Mutating an antibody Fv against a DUF4240 domain-containing protein

A tryptophan on a loop is the landmark of this site, with a phenylalanine, an aspartate and further aromatic side chains on neighbouring helices. The target is a DUF4240 domain-containing protein from Actinomycetes, and the binder is an antibody Fv.

Target sequence: MTDDGRRDLARMRASARVWPELRCEPGPDAGFPEDVNFERRAEVLRALQHDRRPGDLELVRWLLAQEVAQCRRSWGLAEETQLAGYLLAEYRQVEDVWLQWDLKSANFDTQCGYDGLYLVAAGVTATIEFVRASEHADRDAVLAYLHNADGVPEWSEPELAAWFAARREWFPATPG

Starting design: VH: QVQLQHSGGGLEQPGGSLRISCAASGFTLSNQAMSWVRQAPGKGLQWVSTIAGNGGSTHYADSVRGRFTVSRDTSKNMVYLQMNSLRVEDTALYYCVKFGDSEDFWGQGTLVTVSS VL: DIQMTQSPATLSVSPGETVTLSCRASQSVVNFLAWYRHKAGQAPMILVSGATTLQSGAPARFSGSGYGTEFTLTITSLQSEDFAVYYCLQHRNFPLTFGQGTKVEVK

Structure prediction before any mutation:
């Protein structure tokens, strides 16, 4: 985490007009990463890791949406992309299942390495009930994904609690 | 140009151990899921193991869970498969694989033979 | 575990023919489905990802279709290099699973 990340976070909190400066944007040439703003967003995400606030929900949603856009254009799953998903998961909003699905399905690496438990962060039962009642284009795909072959939920509430404990250890709020 | 170069195959006895390796060039491993896929003589392709990028998890086929360990060394850009408690059924050509949406990259394969 | 079942097991055809290969999943894999061609002595080659997306190195004569549990690979105007074994792979859930393969052989 650098002074630039803390400065960008402060600017983004002060005005949403700043956010497009960090949008996912393709570079002119081949190579990794293709997204010219990936490192700037990563530094903001690391600043958020250590300074989470209730008012940052829309900012975290926007940052994760940029990670989705980046993953859809390339391959790989960065640790900071997982951090964005974790920061959003801690707000426990059922409606964020759709953005979490967008990341989970963005490329092969996210399909393999991005945990399905991110989708049910607001609660396993609560998320399934929300998705079932929704008219979202991905409703049936997500419902199928959240259940095993026997038609019962793929994950349990205790598994979700353990998963959050593990993610908090991986992404600690206090600099270590 | 992405390349995956194998090493470490060979002959071993049932119950023995062997480590096979895959050197990646043309990309860095830190953000990449890497997989092992095998093909036994006269059989189809079988997924063996995947190691996700940093912050992610490892996964194994049921037939190898508890016996095989996938790992990586990002400083050397290497992926490893440690195979313990080998069985005759583990005899196969083992591929190191980078699965992708636009392109896959497969190593040439390394042969592991388990026989008494 | 999601089982992938391919049919037919073996297909005997002449060059220039059009063929369709089938892959069925025991539960929905959405579109997390890839097709591979595997020629003896070579590494498998991806042809289709996302059930329908033709890969950059794959010949235009290949096309994929399907969603959920039923998938097909169509090869128009078979060439000599297409006599090989074809596999579908689901990557919705671990363990990742291949179908048992369809061997396409010359008649």
């Amino acid at each position: 985490m650098t002074d630039d990340g803390r400065r960008d976070l402060a600017r983004m909190r002060a005005s949403a007009r700043v956010w497009p400066e960090l949008r996912c944007e393709p570079g002119p040439d081949a190579g990794f990463p293709e997204d010219v703003n990936f490192e700037r967003r990563a530094e903001v995400l690391r600043a958020l890791q250590h300074d989470r606030r209730p008012g940052d929900l829309e900012l975290v949603r926007w940052l994760l949406a940029q990670e989705v856009a980046q993953c859809r254009r390339s391959w790989g799953l960065a640790e900071e992309t997982q951090l964005a998903g974790y920061l959003l998961a801690e707000y426990r909003q059922v409606e964020d299942v759709w953005l979490q699905w967008d990341l989970k399905s963005a490329n092969f690496d996210t399909q393999c390495g991005y945990d399905g438990l991110y989708l049910v962060a607001a609660g396993v039962t609560a998320t399934i009930e929300f998705v079932r009642a929704s008219e979202h284009a991905d409703r049936d795909a997500v419902l199928a994904y959240l259940h095993n072959a026997d038609g019962v939920p793929e994950w349990s509430e205790p598994e979700l609690a353990a998963w959050f404990a593990a993610r908090r250890e991986w992404f600690p709020a206090t600099p270590g | 140009q992405v390349q995956l170069q194998h090493s470490g195959g060979g002959l071993e006895q049932p119950g023995g151990s062997l480590r096979i390796s895959c050197a990646a060039s043309g990309f860095t491993l830190s953000n990449q899921a890497m997989s092992w896929v095998r093909q036994a003589p006269g059989k189809g392709l079988q997924w063996v193991s995947t190691i996700a990028g940093n912050g992610g998890s490892t996964h194994y086929a049921d037939s190898v869970r508890g016996r095989f360990t996938v790992s990586r060394d990002t400083s050397k850009n290497m992926v490893y498969l440690q195979m313990n408690s080998l069985r005759v059924e583990d005899t196969a050509l083992y591929y190191c694989v980078k699965f992708g949406d636009s392109e896959d990259f497969w190593g040439q394969g390394t042969l592991v033979t388990v026989s008494s | 575990d999601i089982q992938m079942t391919q049919s037919p097991a073996t297909l005997s055809v002449s060059p220039g023919e059009t063929v369709t290969l089938s892959c069925r999943a025991s539960q929905s894999v959405v579109n997390f489905l890839a097709w591979y061609r595997h020629k003896a002595g070579q590494a498998p080659m991806i042809l289709v990802s996302g059930a329908t997306t033709l890969q950059s190195g794959a010949p235009a004569r290949f096309s994929g279709s399907g969603y959920g549990t039923e998938f097909t690979l169509t090869i128009t105007s078979l060439q000599s290099e297409d006599f090989a074994v074809y596999y579908c792979l689901q990557h919705r859930n671990f363990p990742l699973t291949f179908g048992q393969g369809t061997k396409v052989e010359v008649k």

Every structure here, and the direction of every change in binding, is a computational prediction that no measurement has confirmed. Numbering runs sequentially along each chain and follows no antibody scheme. Binder residues are marked VH or VL, and unmarked residues are the target's.

At the start, VH Phe27, VH Gln32, VH Lys98 and VH Phe105 gather around the loop tryptophan, Trp75, and VH Lys98 also forms a salt bridge with Asp109. VH Phe99, VH Asp101 and VL His91 lie against Phe108. The light-chain loops extend over Trp101, Gln111 and the stretch from Ala141 to Ala149. Each round mutates the current lead, initially this design, and is judged against it.

Round 1 makes VL Q27I in CDR-L1, and the design ranks worse. Isoleucine rests on Ala149 just as glutamine does, so the more hydrophobic side chain finds no new partner. The contacts do not explain the decline, and glutamine stays.

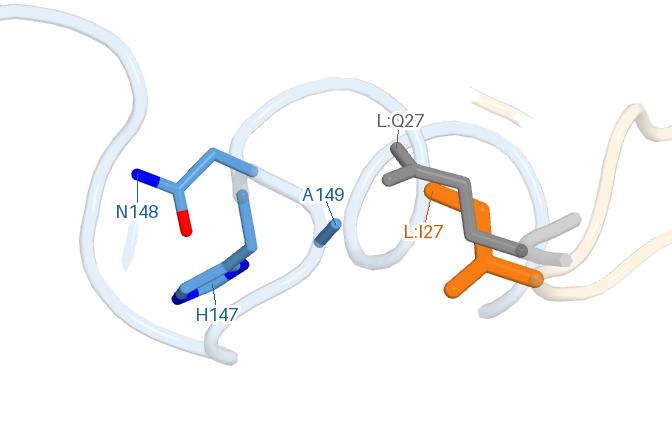
VL Q27I beside target His147, Asn148 and Ala149, with the old side chain gray, the new one orange and target residues blue. Throughout, dashed lines are the polar contacts of just the one model drawn; a bond that most other predictions lack is treated as absent in the text.

Round 2 tries VH F27V in CDR-H1, and the ranking is about the same. Valine hardly reaches Trp75, where the phenyl ring makes good contact, and VH Asn31 stops packing against Leu77. This ring's share of the tryptophan seems dispensable, but the mutation is not kept.

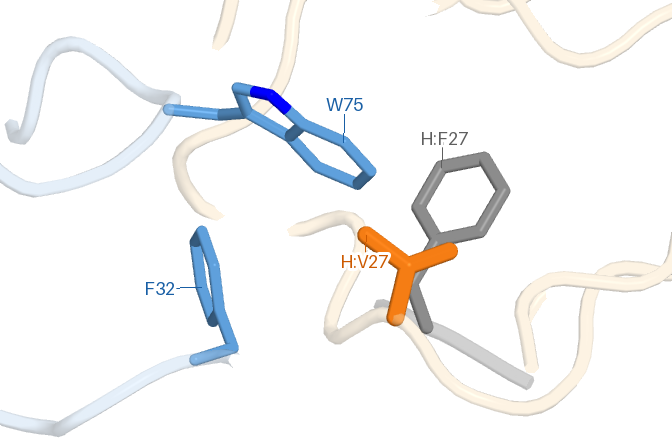
VH F27V with target Phe32 and Trp75.

Round 3 combines VH G56A/VL F94H, and the modelled interface deteriorates. In CDR-H2, the glycine only grazes Gln82, while the alanine meets Trp170. In CDR-L3, histidine keeps little of phenylalanine's contact with Cys112. A more polar ring may suit that nonpolar side chain poorly, although either mutation could be responsible. Both are dropped.

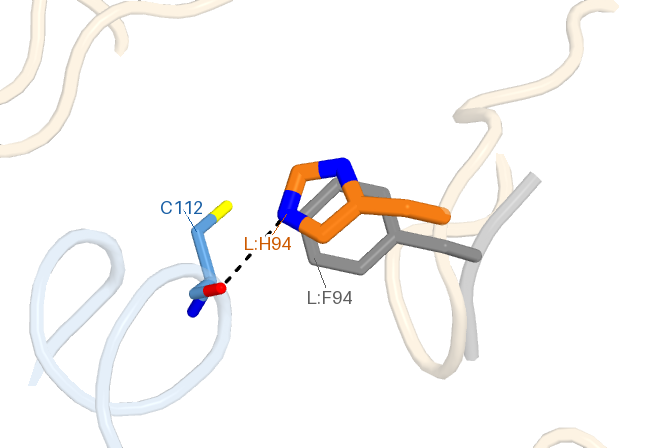
VL F94H next to target Cys112.

In round 4, VH F99Y in CDR-H3 is predicted to bind more weakly. Phenylalanine lies against Phe108, whereas the tyrosine variant cannot be placed reliably on the target. The only addition is a hydroxyl, which perhaps finds neither room nor a hydrogen-bond partner there. Phenylalanine is retained.

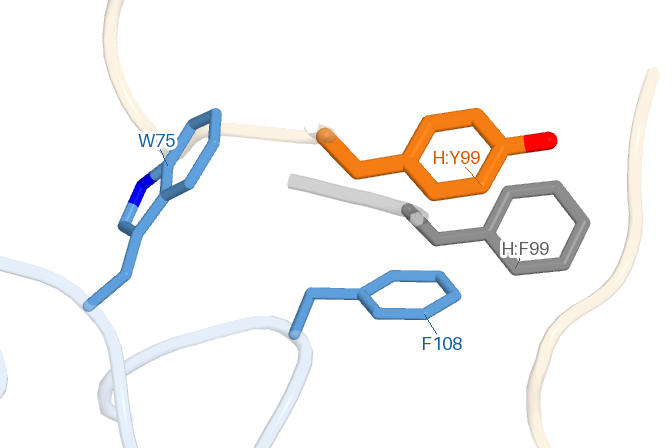
VH F99Y with target Trp75 and Phe108.

Round 5 introduces VH N54G in CDR-H2, and the modelled interaction gets stronger. Glycine keeps the backbone hydrogen bond to Gln82 and adds one with the backbone of Leu77. Its conformational freedom probably lets the loop settle closer to the target's main chain. Elsewhere, VH Phe27 meets target Phe32, VL Tyr67 hydrogen-bonds to the Ala141 backbone, and VL Arg92 exchanges its bond to the Ala144 backbone for a salt bridge with Glu154. This becomes the current lead.

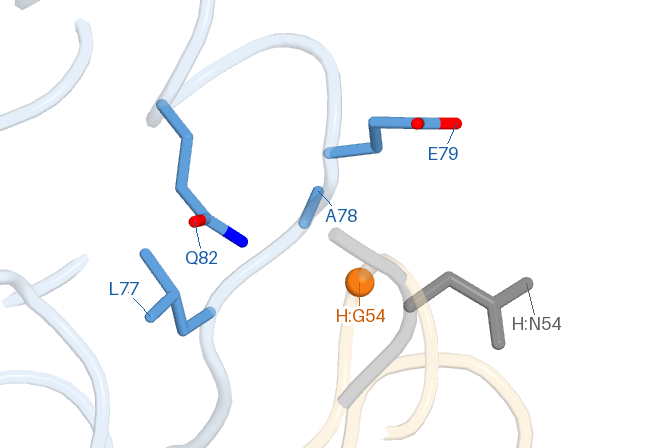
VH N54G near target Leu77, Ala78, Glu79 and Gln82.

Round 6 pairs VH D101E/VL V30D, and the variant ranks worse. In CDR-H3, glutamate reproduces aspartate's packing against Asn107 and its hydrogen bond to the Phe108 backbone. In CDR-L1, valine nestles among Trp101, Ala141, Ala144 and Tyr145, but aspartate merely brushes Trp101 and Ala141. The heavy chain gains packing at Phe108 and Cys112, while losing contacts with Trp75 and target Phe32 and the bond from VH Gly54 to Leu77. A carboxylate on a hydrophobic patch is the likelier cost, though the pair cannot prove it. Neither mutation is kept.

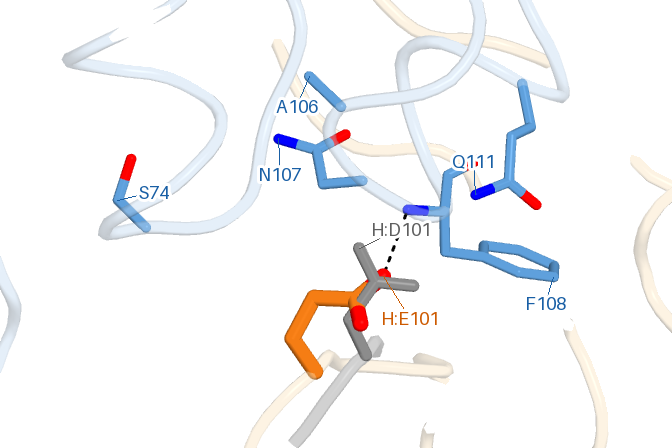
VH D101E among target Ser74, Ala106, Asn107, Phe108 and Gln111.

Round 7 tests VH F105I/VL V30K, which is predicted to bind far more weakly. No dependable model of the complex emerges, so only the old contacts offer clues. The pair removes a CDR-H3 ring from Trp75 and puts a long, charged side chain at the hydrophobic patch by Trp101. Either could be damaging, and both are discarded.

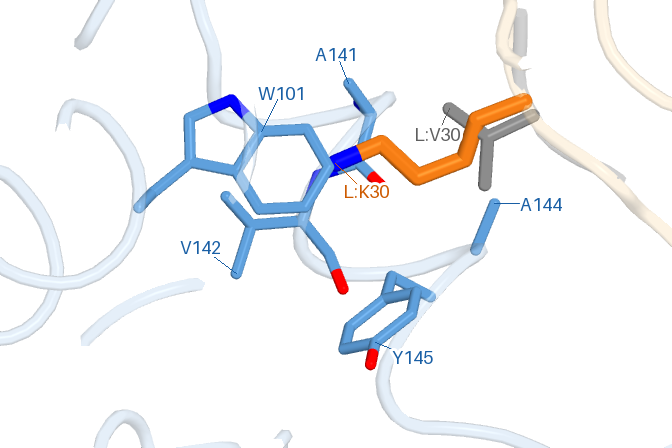
VL V30K laid onto the earlier design's pose, with target Trp101, Ala141, Val142, Ala144 and Tyr145.

In round 8, VH S102A in CDR-H3 leaves predicted binding essentially unchanged. Serine only skims Trp75 and alanine has no consistent partner, which suggests that the hydroxyl contributes little. The current lead stands.

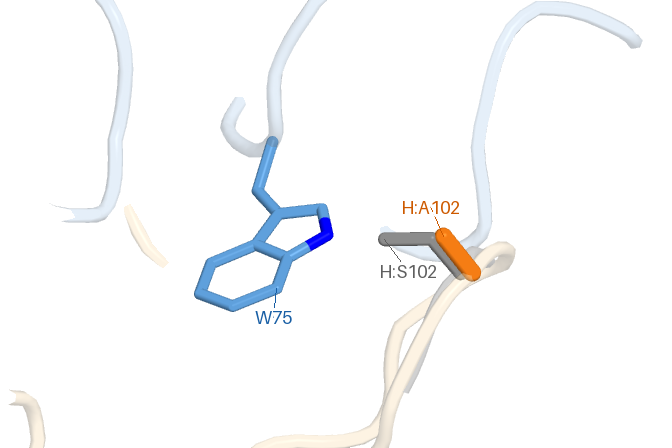
VH S102A near target Trp75.

Round 9 makes VL V30I, and the modelled interface improves. Isoleucine keeps Ala141, Ala144 and Tyr145 but gives up Trp101. VH Ala33 now meets Cys112 and VL Arg92 regains its bond to the Ala144 backbone, while VL Phe32 loses Tyr145 and VL Tyr67 loses Ala141. These exchanges give no single explanation, but a slightly larger hydrocarbon plausibly fits this nonpolar helix face better, consistent with the setbacks in both charged variants. The mutation is carried forward.

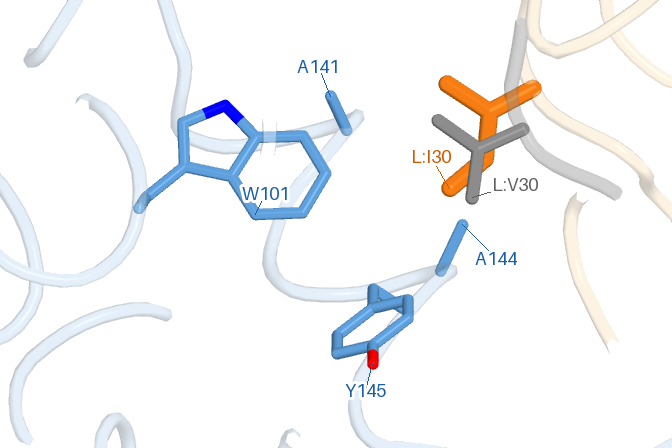
VL V30I with target Trp101, Ala141, Ala144 and Tyr145.

Round 10 brings VH N31D/VL R92L, and the modelled interaction gets weaker. In CDR-H1, aspartate preserves the backbone bond and packing with Leu77 but loses Ala78. In CDR-L3, arginine hydrogen-bonds to the backbone of Ala144, Tyr145 and His147, whereas leucine makes only glancing contact with Trp101. VH Gly54 also loses its hydrogen bonds, and VL Ile30 leaves Tyr145. Removing arginine's donors from these carbonyls is a plausible cause, though it is not tested alone. The pair is set aside.

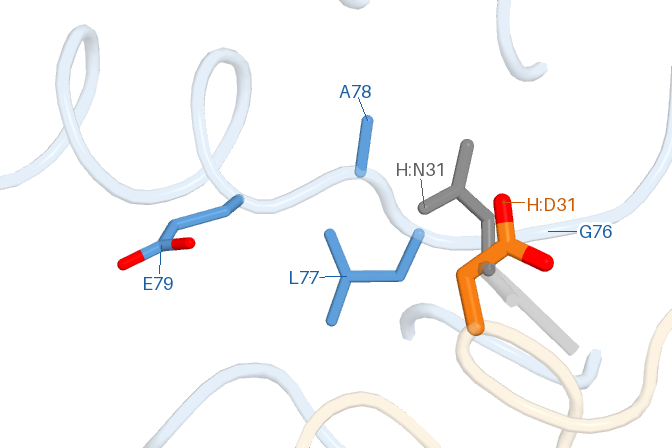
VH N31D beside target Gly76, Leu77, Ala78 and Glu79.

In round 11, VL F32Q in CDR-L1 ranks far worse. The phenyl ring lies against Trp101, Ser105 and Gln111, and with glutamine the binder's placement becomes uncertain. A flexible amide presumably cannot replace that broad, flat surface. The mutation is rejected.

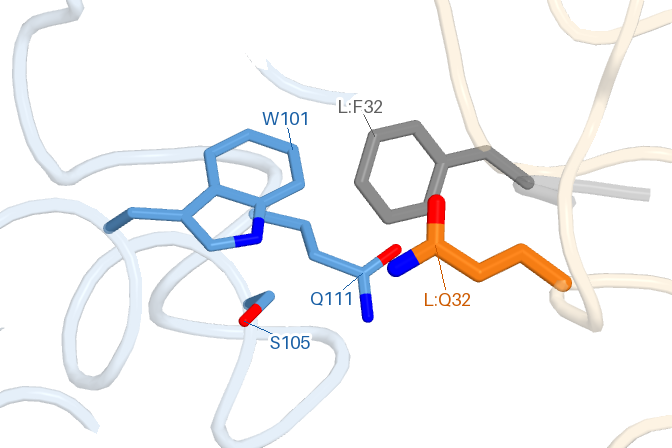
VL F32Q with target Trp101, Ser105 and Gln111.

Round 12 tests VH Q32L/VL F32W, which is predicted to bind more tightly. In CDR-H1, leucine takes over glutamine's contact with Trp75 and offers the indole a wholly nonpolar neighbour. In CDR-L1, tryptophan keeps Trp101, Ser105 and Gln111 and extends to Lys104 and Tyr145. The wider ring is an attractive explanation, but the leucine may contribute as well. Both join the current lead.

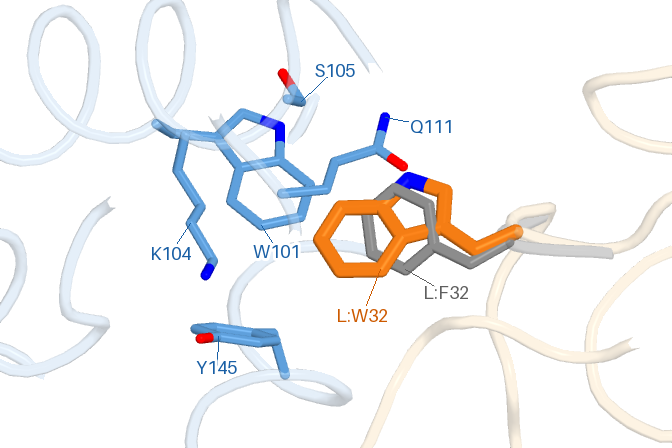
VL F32W among target Trp101, Lys104, Ser105, Gln111 and Tyr145.

With VH F27R/G54R in round 13, the modelled interface deteriorates. VH Arg27 still lies along Trp75 but loses target Phe32. VH Arg54 sits loosely by Ala78, Glu79 and Gln82, without glycine's backbone bonds and with no salt bridge in return. Packing of VH Asn31 against Leu77 and VH Ala33 against Cys112 also disappears. Bulk at VH position 54 may hinder the close backbone approach, in line with round 5, though the effects are not separated. Neither is adopted.

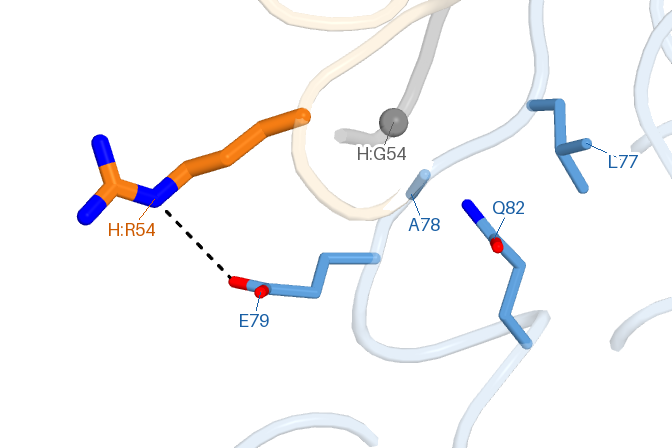
VH G54R near target Leu77, Ala78, Glu79 and Gln82.

Round 14 combines VH S30K/A52L, and the design ranks better. Neither serine nor lysine at the CDR-H1 position has a lasting target contact. In CDR-H2, leucine settles onto Gly113, which alanine scarcely reaches. The salt bridge from VL Arg92 to Glu154 returns, while packing is lost between VH Asn31 and Leu77, VH Ala33 and Cys112, and VL Ile30 and Ala141. Leucine may fill the space over a residue with no side chain, but an indirect effect of lysine remains possible. Both are kept.

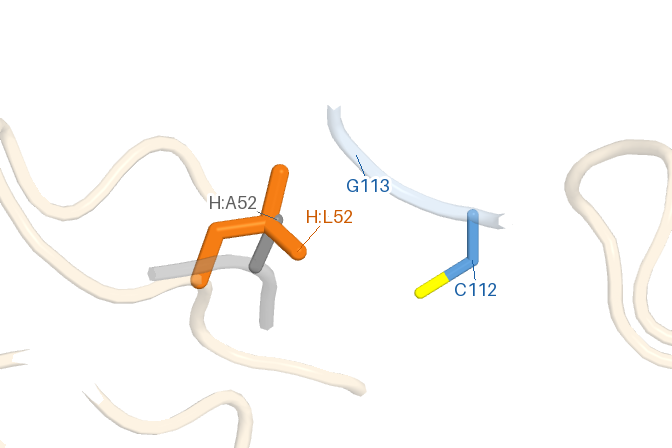
VH A52L with target Cys112 and Gly113.

Round 15 makes VH K98F in CDR-H3, and the modelled interaction holds about level. Phenylalanine contacts Trp75 as lysine does, but the Asp109 salt bridge goes, as does the packing of VH Asp101 against Phe108. Aromatic contact may compensate, or the salt bridge may be worth little once the cost of shedding water is paid. Lysine stays.

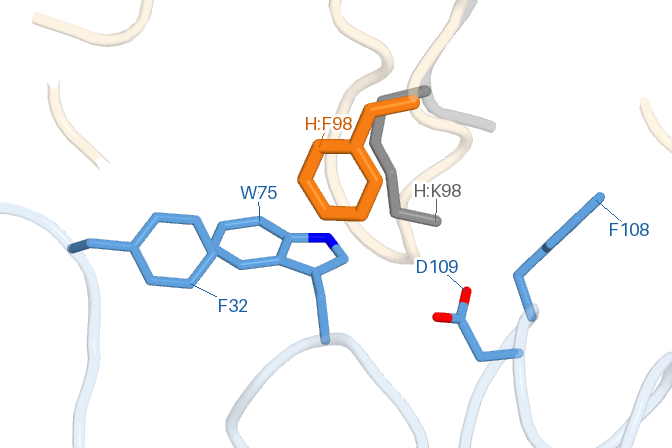
VH K98F with target Phe32, Trp75, Phe108 and Asp109.

In round 16, VH G26F in CDR-H1 ranks about the same. Glycine and phenylalanine both have only marginal contact with target Phe32, so the added ring apparently finds nothing to cover. It is not carried forward.

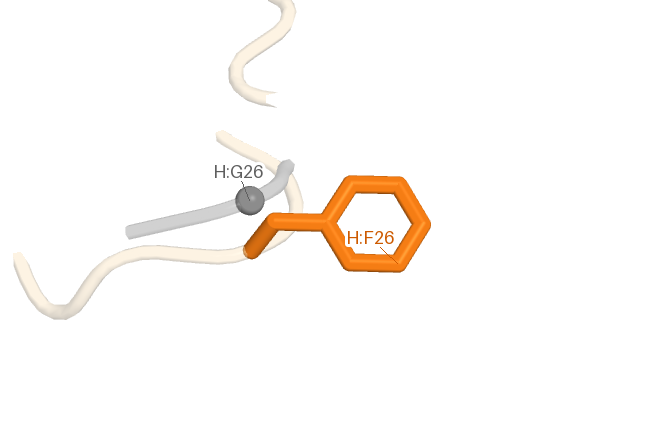
VH G26F, with no target residue close enough to be drawn.

Round 17 tries VH L52I/VL L96M, and predicted binding shows no clear change. Isoleucine keeps Gly113 and adds Cys112, while the CDR-L3 methionine reaches Phe108, which leucine only grazes. The contacts do not explain why this extra packing brings no benefit. The current lead is unchanged.

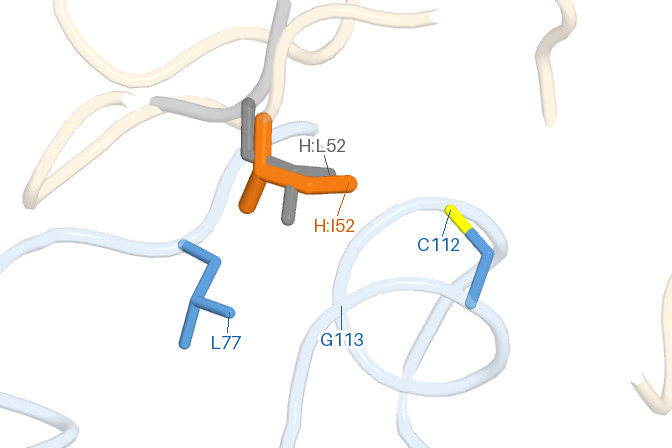
VH L52I beside target Leu77, Cys112 and Gly113.

The best design overall is the one from round 14, carrying VH S30K/Q32L/A52L/N54G and VL V30I/F32W. It ranks far better than the start, and its interface is predicted with confidence.

Final design: VH: QVQLQHSGGGLEQPGGSLRISCAASGFTLKNLAMSWVRQAPGKGLQWVSTILGGGGSTHYADSVRGRFTVSRDTSKNMVYLQMNSLRVEDTALYYCVKFGDSEDFWGQGTLVTVSS VL: DIQMTQSPATLSVSPGETVTLSCRASQSVINWLAWYRHKAGQAPMILVSGATTLQSGAPARFSGSGYGTEFTLTITSLQSEDFAVYYCLQHRNFPLTFGQGTKVEVK

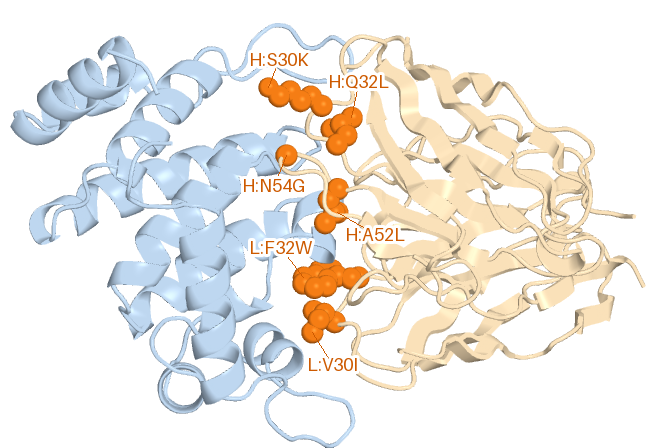
The whole final complex, with the target pale blue, the binder pale orange and side chains that differ from the start as orange spheres.

The predictions favor a binder that covers this target's aromatic residues with nonpolar side chains. On the light chain, that means a large aromatic at VL position 32 against Trp101 and Tyr145, and a branched aliphatic at VL position 30, where isoleucine outranks valine. Phe108 is best met by phenylalanine rather than tyrosine at VH position 99, alongside VH Asp101 and VL His91. Trp75 is covered by VH Leu32, VH Phe105 and VH Lys98, for which phenylalanine serves about as well. Leucine or isoleucine suits VH position 52 over Gly113, although neither this position nor VH position 32 is tested alone.

The favored polar contacts are largely with the target's backbone: glycine at VH position 54 and the main chain of VH Asn31 bond to Leu77, and arginine at VL position 92 bonds to Tyr145 and His147 while also pairing with Glu154. Single mutations argue against glutamine at VL position 32, tyrosine at VH position 99 and isoleucine at VL position 27. With less certainty, paired mutations argue against charge at VL position 30, bulk at VH position 54, and giving up VL Arg92, VL Phe94 or VH Phe105.